# Fitting a nanobody to a DUF3303 protein surface

How can a binder cover a patch of oily side chains while also satisfying the charges and exposed backbone around it? That is the problem posed by this site on a DUF3303 domain-containing protein from Geodermatophilaceae, where two helices and their adjoining loops mix hydrophobic and polar groups. All structures and binding effects here are computed, and none comes from an experiment.

Target sequence: MYVGVIHTIRDADAWAEMMRSVGTADFPPGFELLATGTSRGADRAICLWQAPSVAQLQAVLDELAGRFAVTDCFAVSEEFTQVTGQDARAATT

Starting nanobody: QLQLVESGGGLVQAGGSMRLSCAASRNIDFISMGWHRQAPGKQRELVAKILASLTDYADSVKGRFTISRDNTKNTVYLQMNSLKVEDTAVYYCAASVGSEGKRYWGQGTQVTVSS

Structure prediction before any mutation:
Amino acid sequence: MYVGVIHTIRDADAWAEMMRSVGTADFPPGFELLATGTSRGADRAICLWQAPSVAQLQAVLDELAGRFAVTDCFAVSEEFTQVTGQDARAATT
Amino acid sequence: QLQLVESGGGLVQAGGSMRLSCAASRNIDFISMGWHRQAPGKQRELVAKILASLTDYADSVKGRFTISRDNTKNTVYLQMNSLKVEDTAVYYCAASVGSEGKRYWGQGTQVTVSS
Repeated sequence: MYVGVIHTIRDADAWAEMMRSVGTADFPPGFELLATGTSRGADRAICLWQAPSVAQLQAVLDELAGRFAVTDCFAVSEEFTQVTGQDARAATT
Repeated sequence: QLQLVESGGGLVQAGGSMRLSCAASRNIDFISMGWHRQAPGKQRELVAKILASLTDYADSVKGRFTISRDNTKNTVYLQMNSLKVEDTAVYYCAASVGSEGKRYWGQGTQVTVSS
């Protein structure tokens, strides 16, 4: 299913370290980062994922980032979700 | 950059249990860790992997093996229960780092299951 994510980042340096360390190939089958963007001031980030469930994605992202960011996962409409262009599908963070 | 050291291998009777440990030289909070094994004359195969609370297991070990981690000790464990002779192999700790998936390997530890 598609899952939207909003992060509110409290520690930009810790966020950057996480982003450099975690690869999308490291997630088990069913988890895929489709798109991500971190704000210029590194105070917010957005992501689009495929995941088995909202709850499972919320739990893993809270464990990875919970010490330095607040994460809000929500189901997104398959009808109104569009991933366009090759840059939009890149999950190389 | 990242060094992995396995321990805990040895000889065990079929039906027995054993715990492997893998100590990492740096913080593993954001790192995918795993165990692979290679039996004589066979290809190295994934046994288990862990990222945060997410785990994945080879079908041949599901219900018998448990991967876990202690981030305060930068250590990953493999608890192996109900061991079978076919579990005999060299077990390697592995880590995958960054978007390129750079792979780091330990030296391996021998596990021998006797009937």

Numbering runs sequentially along each chain, without an antibody scheme. In the nanobody's first binding loop, CDR1, Phe30 lies among target Glu17, Met18, Ser21, Val22, Leu64 and Phe68, while binder Arg26 and Asp29 form salt bridges with target Glu17 and Arg67, respectively. CDR2 spans the target's Phe27 loop and Glu63 helix, and CDR3 hydrogen-bonds to target Ser21 and Asp26. Each step modifies the running best, initially this nanobody, and is compared with it.

## CDR2 and the neighboring CDR3 loop

Step 1 combines L54V with S99T, and the predicted effect is negative. Binder Leu54 sits among target Phe27, Pro28, Phe31 and Val60, whereas binder Ser99 only grazes target Val22 and Gly23. The variant cannot be placed reliably. A shorter valine may underfill the hydrophobic patch, but the two substitutions cannot be judged separately.

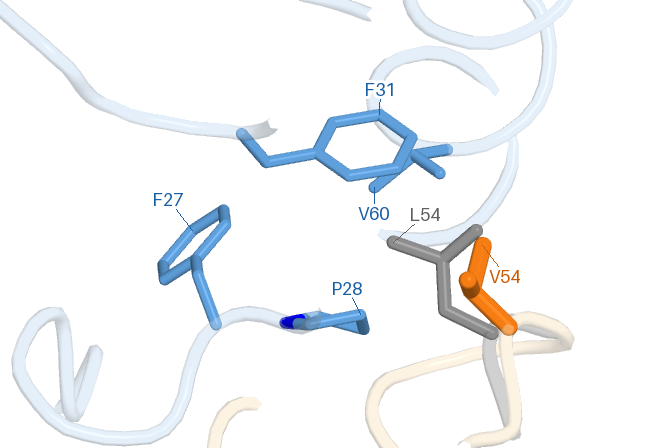
L54V beside target Phe27, Pro28, Phe31 and Val60, with the old side chain gray, the new one orange and target residues blue. Only one of the repeated predictions is pictured each time, with dashes for its possible hydrogen bonds; the text follows the consensus of the predictions, so the two can differ.

In step 2, A52F is computed to be unfavorable. The binder's small Ala52 rests against target Glu63 and Leu64, and no dependable arrangement emerges with phenylalanine. There is probably too little room for a ring so close to the helix.

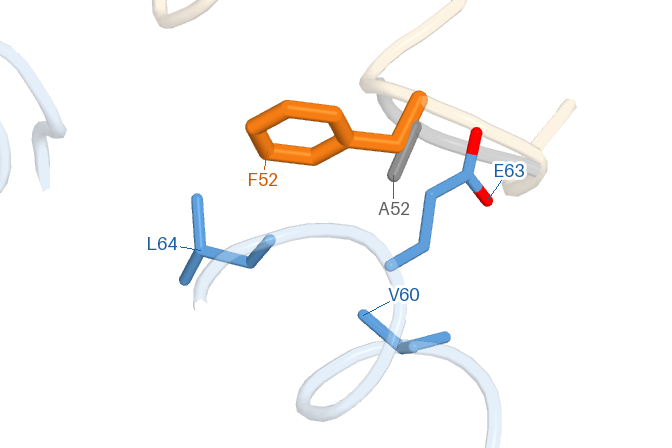
A52F with target Val60, Glu63 and Leu64.

Step 3 pairs D56N with G98P, for a negative predicted effect. Binder Asp56 skims target Pro28 and Pro29, and binder Gly98 shares a backbone hydrogen bond with target Ser21. The variant's position is uncertain. Proline restricts the backbone and lacks an amide hydrogen, so it could disturb that pairing, although D56N may also contribute.

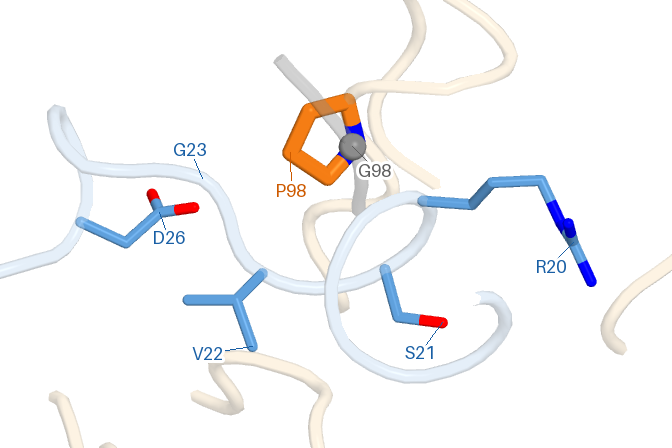
G98P with target Arg20, Ser21, Val22, Gly23 and Asp26.

L51Y, in step 4, is computed to be unfavorable. Binder Leu51 leans on target Asp26 and Phe27, and the tyrosine variant has no trustworthy placement. Its longer, rigid side chain may be hard to accommodate against this loop.

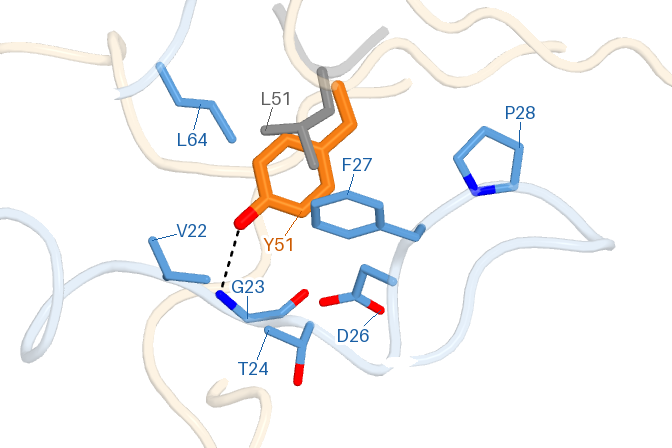
L51Y near target Asp26, Phe27, Pro28 and Leu64.

For S53R in step 5, the predicted effect is positive. Binder Ser53 hydrogen-bonds to target Glu63 through both backbone and side chain. Arginine keeps the backbone bond, forms a salt bridge with that glutamate and lies along target Ala59 and Val60. Its charged tip and hydrocarbon stem seem to suit both aspects of the helix, and S53R enters the running best.

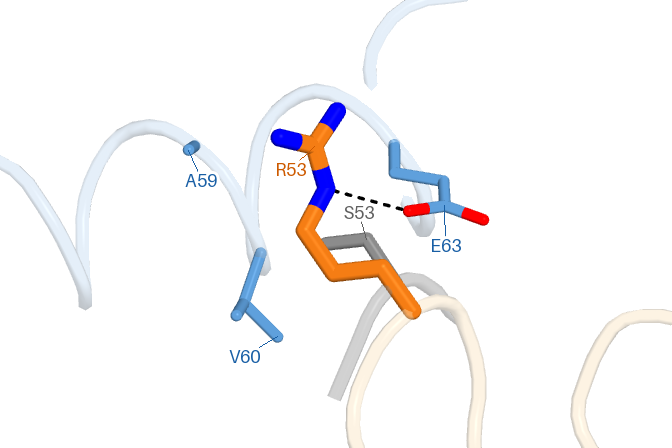
S53R with target Ala59, Val60 and Glu63.

Step 6 introduces L54W, which is computed to be unfavorable. Like leucine, tryptophan touches target Phe27, Pro28, Phe31 and Val60. Meanwhile, binder Arg53 trades packing against target Ala59 for Glu63, and binder Phe30 loses target Ser21. The extra bulk appears to shift its neighbors without reaching any new partner.

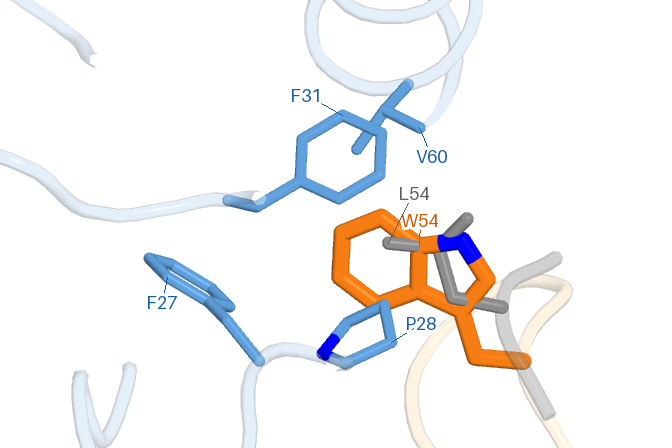
L54W with target Phe27, Pro28, Phe31 and Val60.

Together, L51I and S99R have a positive predicted effect in step 7. Binder Ile51 keeps leucine's contact with target Phe27 but gives up Asp26. Binder Arg99 brushes target Met19 and Thr36 as well as Val22 and Gly23. These modest changes neither explain the gain nor show which substitution supplies it. Both are carried forward.

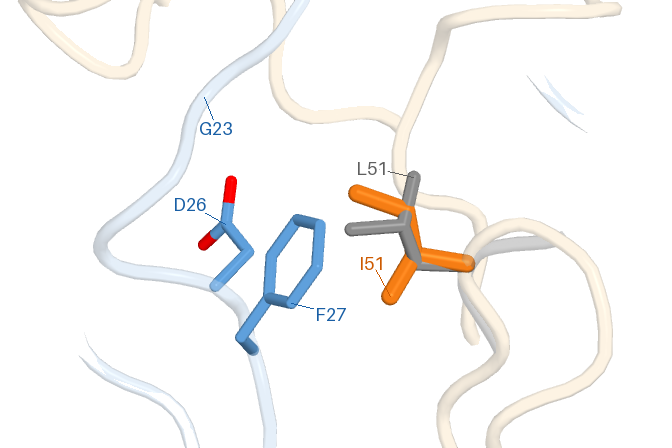
L51I with target Gly23, Asp26 and Phe27.

In step 8, G98S is computed to be unfavorable. Glycine's backbone bond with target Ser21 gives way to a serine hydrogen bond to target Asp26. Binder Ile51 and Arg99 pick up target Asp26 and Arg20, respectively, while binder Phe30 loses target Ser21. The added contacts apparently fail to replace the close backbone pairing that glycine allows.

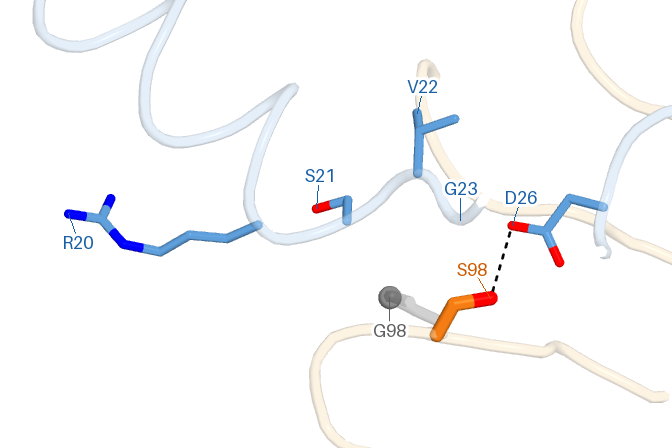
G98S with target Arg20, Ser21, Val22, Gly23 and Asp26.

## CDR1 and the rim of the interface

Step 9 makes F30M and S32K, and the predicted effect is strongly negative. Binder Phe30 nestles against a cluster that includes target Met18, Leu64 and Phe68, and binder Ser32 meets target Asp26. Lysine might seem a natural partner for that aspartate, yet the variant finds no clear seat on the target. Losing the ring, crowding in a long charged chain, or both could be responsible.

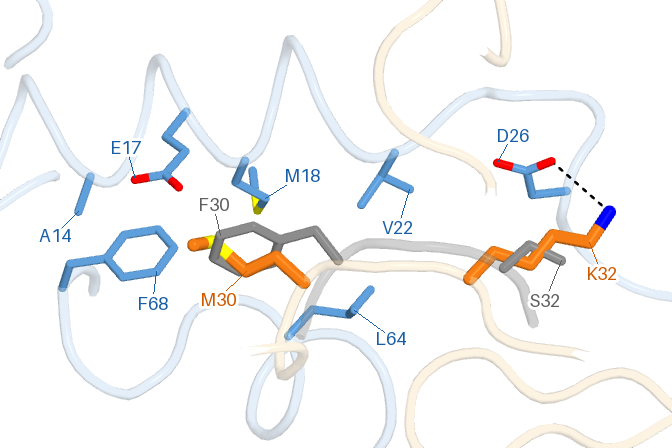
F30M and S32K near target Met18, Val22, Asp26, Leu64 and Phe68.

The predicted effect of E100R in step 10 is about neutral. Neither side chain makes a lasting target contact from this CDR3 position, which plausibly explains why reversing the charge matters so little. The running best keeps Glu100.

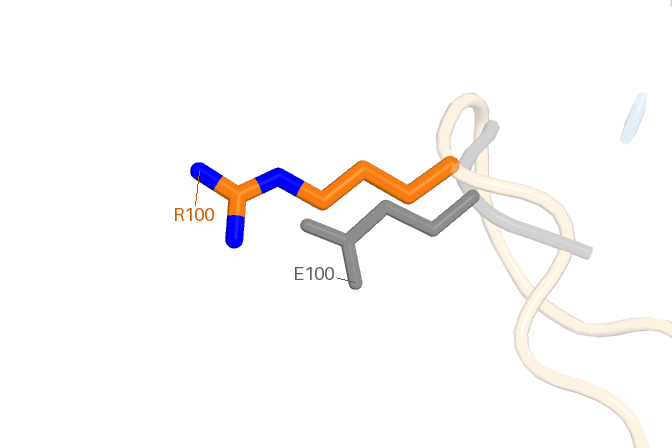
E100R, with no target residue close enough to be drawn.

Step 11 joins F30H with R53S and is computed to be unfavorable. Binder His30 retains target Met18, Leu64 and Phe68 and adds a hydrogen bond to the Leu64 backbone, but loses target Glu17 and Ser21. Binder Ser53 gives up the salt bridge to target Glu63 and the packing along its helix. Since that undoes an earlier gain, histidine's own effect remains unclear.

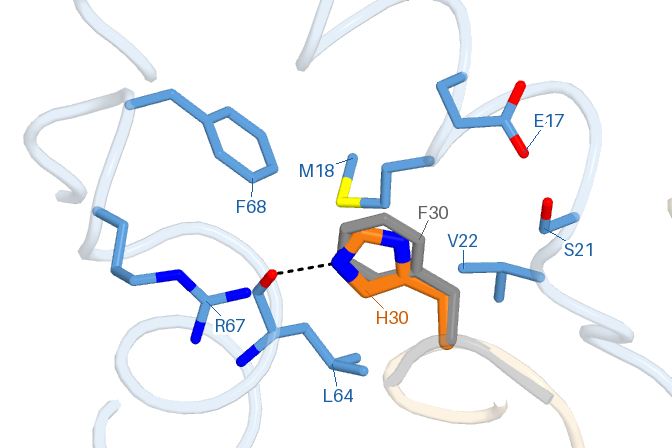
F30H near target Glu17, Met18, Ser21, Leu64 and Phe68.

With S32Y and K49L, step 12 has a large negative predicted effect. Binder Ser32 and Lys49, the latter in CDR2, both adjoin target Asp26, though lysine makes only slight contact. The variant's contacts cannot be assigned with confidence. Tyrosine may crowd the loop, and leucine removes a positive charge near an acid, so either could matter.

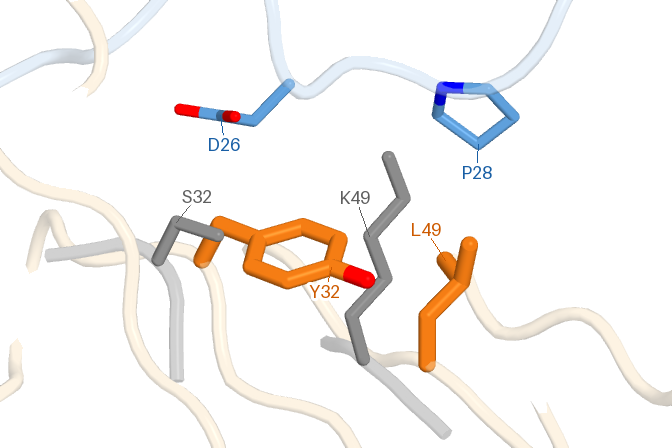
S32Y and K49L with target Asp26 and Pro28.

## Along the target's Ser21 to Pro28 stretch

V97N, in step 13, is computed to be strongly unfavorable. Binder Val97 in CDR3 lightly touches target Ser21, and asparagine is similarly loose against target Arg20 and Ser21. Elsewhere, binder Ile51 gains target Asp26, and binder Arg99 gains target Arg20. The contacts do not explain so large a loss.

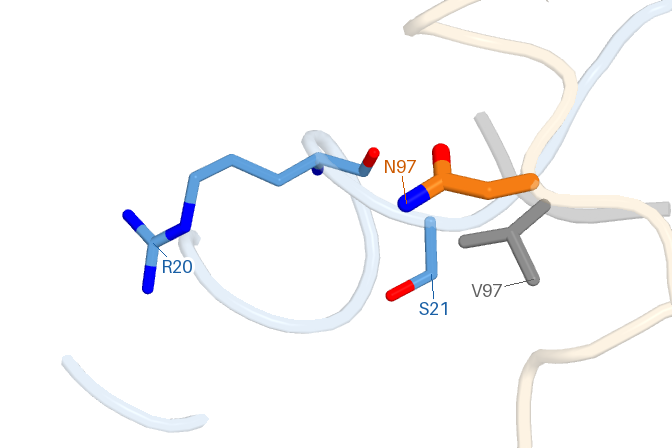
V97N with target Arg20 and Ser21.

Step 14 makes S32V, which is computed to be favorable. Where serine meets only target Asp26, valine also reaches target Gly23 and Phe27. Binder Lys49 now hydrogen-bonds to the backbone of target Asp26, and binder Ile51 gains target Pro28 and Leu64. A compact nonpolar group seems to fill a gap and help its neighbors settle. S32V joins the running best.

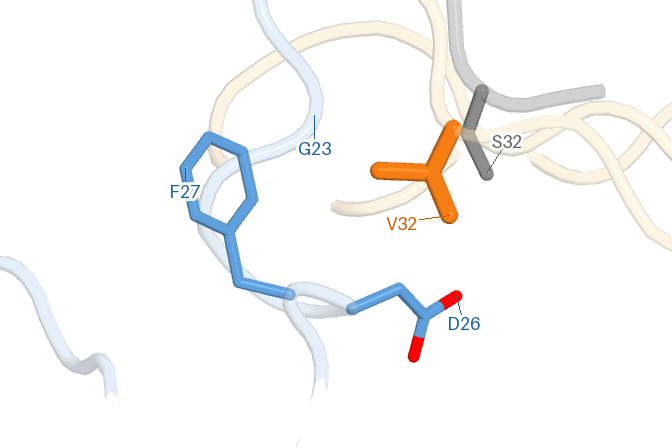
S32V with target Gly23, Asp26 and Phe27.

For I51K in step 15, the predicted effect is sharply negative. Binder Ile51 now lies against target Phe27, Pro28 and Leu64, all nonpolar. No reliable complex emerges with lysine, whose charge would probably be costly to bury in these surroundings.

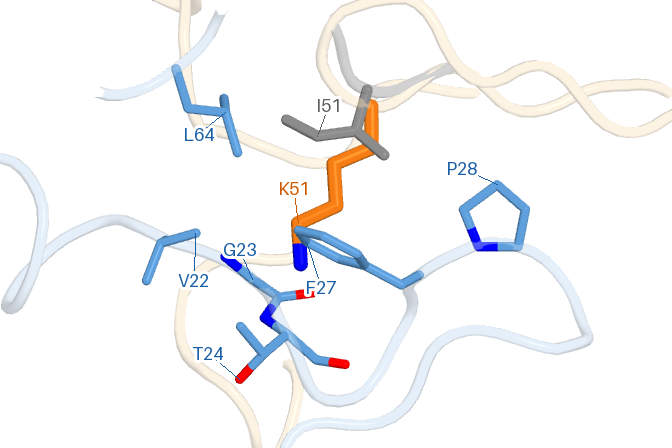
I51K laid onto the earlier design's pose, near target Phe27, Pro28 and Leu64.

Step 16 combines R53S and G98S and is computed to be unfavorable. Binder Ser53 hydrogen-bonds to target Glu63 but lacks arginine's salt bridge and its contacts with target Ala59 and Val60. Binder Gly98 by now pairs with the backbones of target Ser21 and Val22, whereas serine merely skirts target Ser21 through Thr24. Both losses plausibly contribute, in line with the earlier single substitutions.

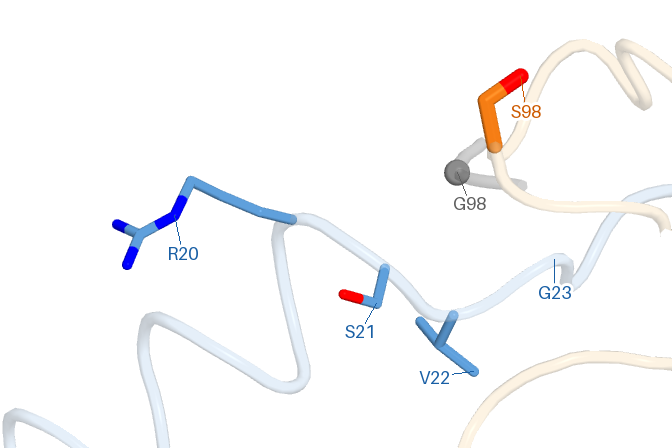
G98S with target Arg20, Ser21, Val22 and Gly23.

## The whole interface

The best design overall comes from step 14 and carries S32V, L51I, S53R and S99R. Their combined predicted effect relative to the start is strongly positive, and the interface is modelled with confidence.

Final nanobody: QLQLVESGGGLVQAGGSMRLSCAASRNIDFIVMGWHRQAPGKQRELVAKIIARLTDYADSVKGRFTISRDNTKNTVYLQMNSLKVEDTAVYYCAASVGREGKRYWGQGTQVTVSS

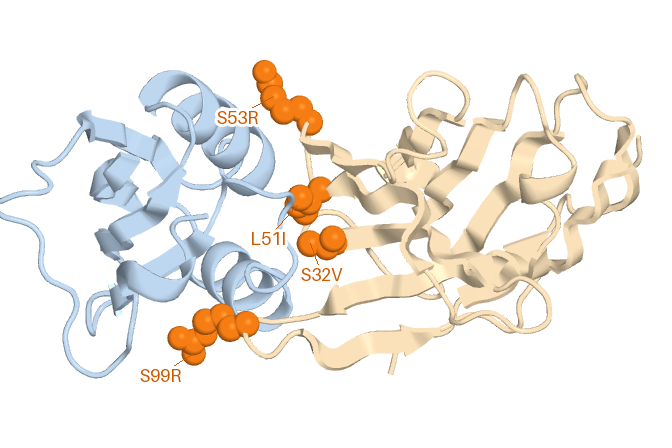
The final complex, with the target pale blue, the binder pale orange and side chains that differ from the start as orange spheres.

The predictions favor closely fitted nonpolar side chains at the center of this site. On the binder, that means an aromatic Phe30 against the target's Met18, Leu64 and Phe68, with compact Val32 and aliphatic Ile51 around target Phe27. Binder Ala52 stays small beside the helix, and binder Leu54 covers target Pro28, Phe31 and Val60.

Around that center, the favored design matches charges and backbone groups. Binder Arg53 pairs with target Glu63, binder Asp29 with target Arg67, and binder Arg103 with target Asp26, though only the first pairing is probed by a substitution. Binder Lys49 and Ser96 also hydrogen-bond to target Asp26, while binder Gly98 and Arg99 pair with the target backbone around Ser21 and Val22.

The predictions argue against large rings at binder positions 51, 52 and 54, lysine at 51, asparagine at 97 and the loss of glycine at 98. Large residues at binder position 32 also look risky, although they appear only in paired substitutions.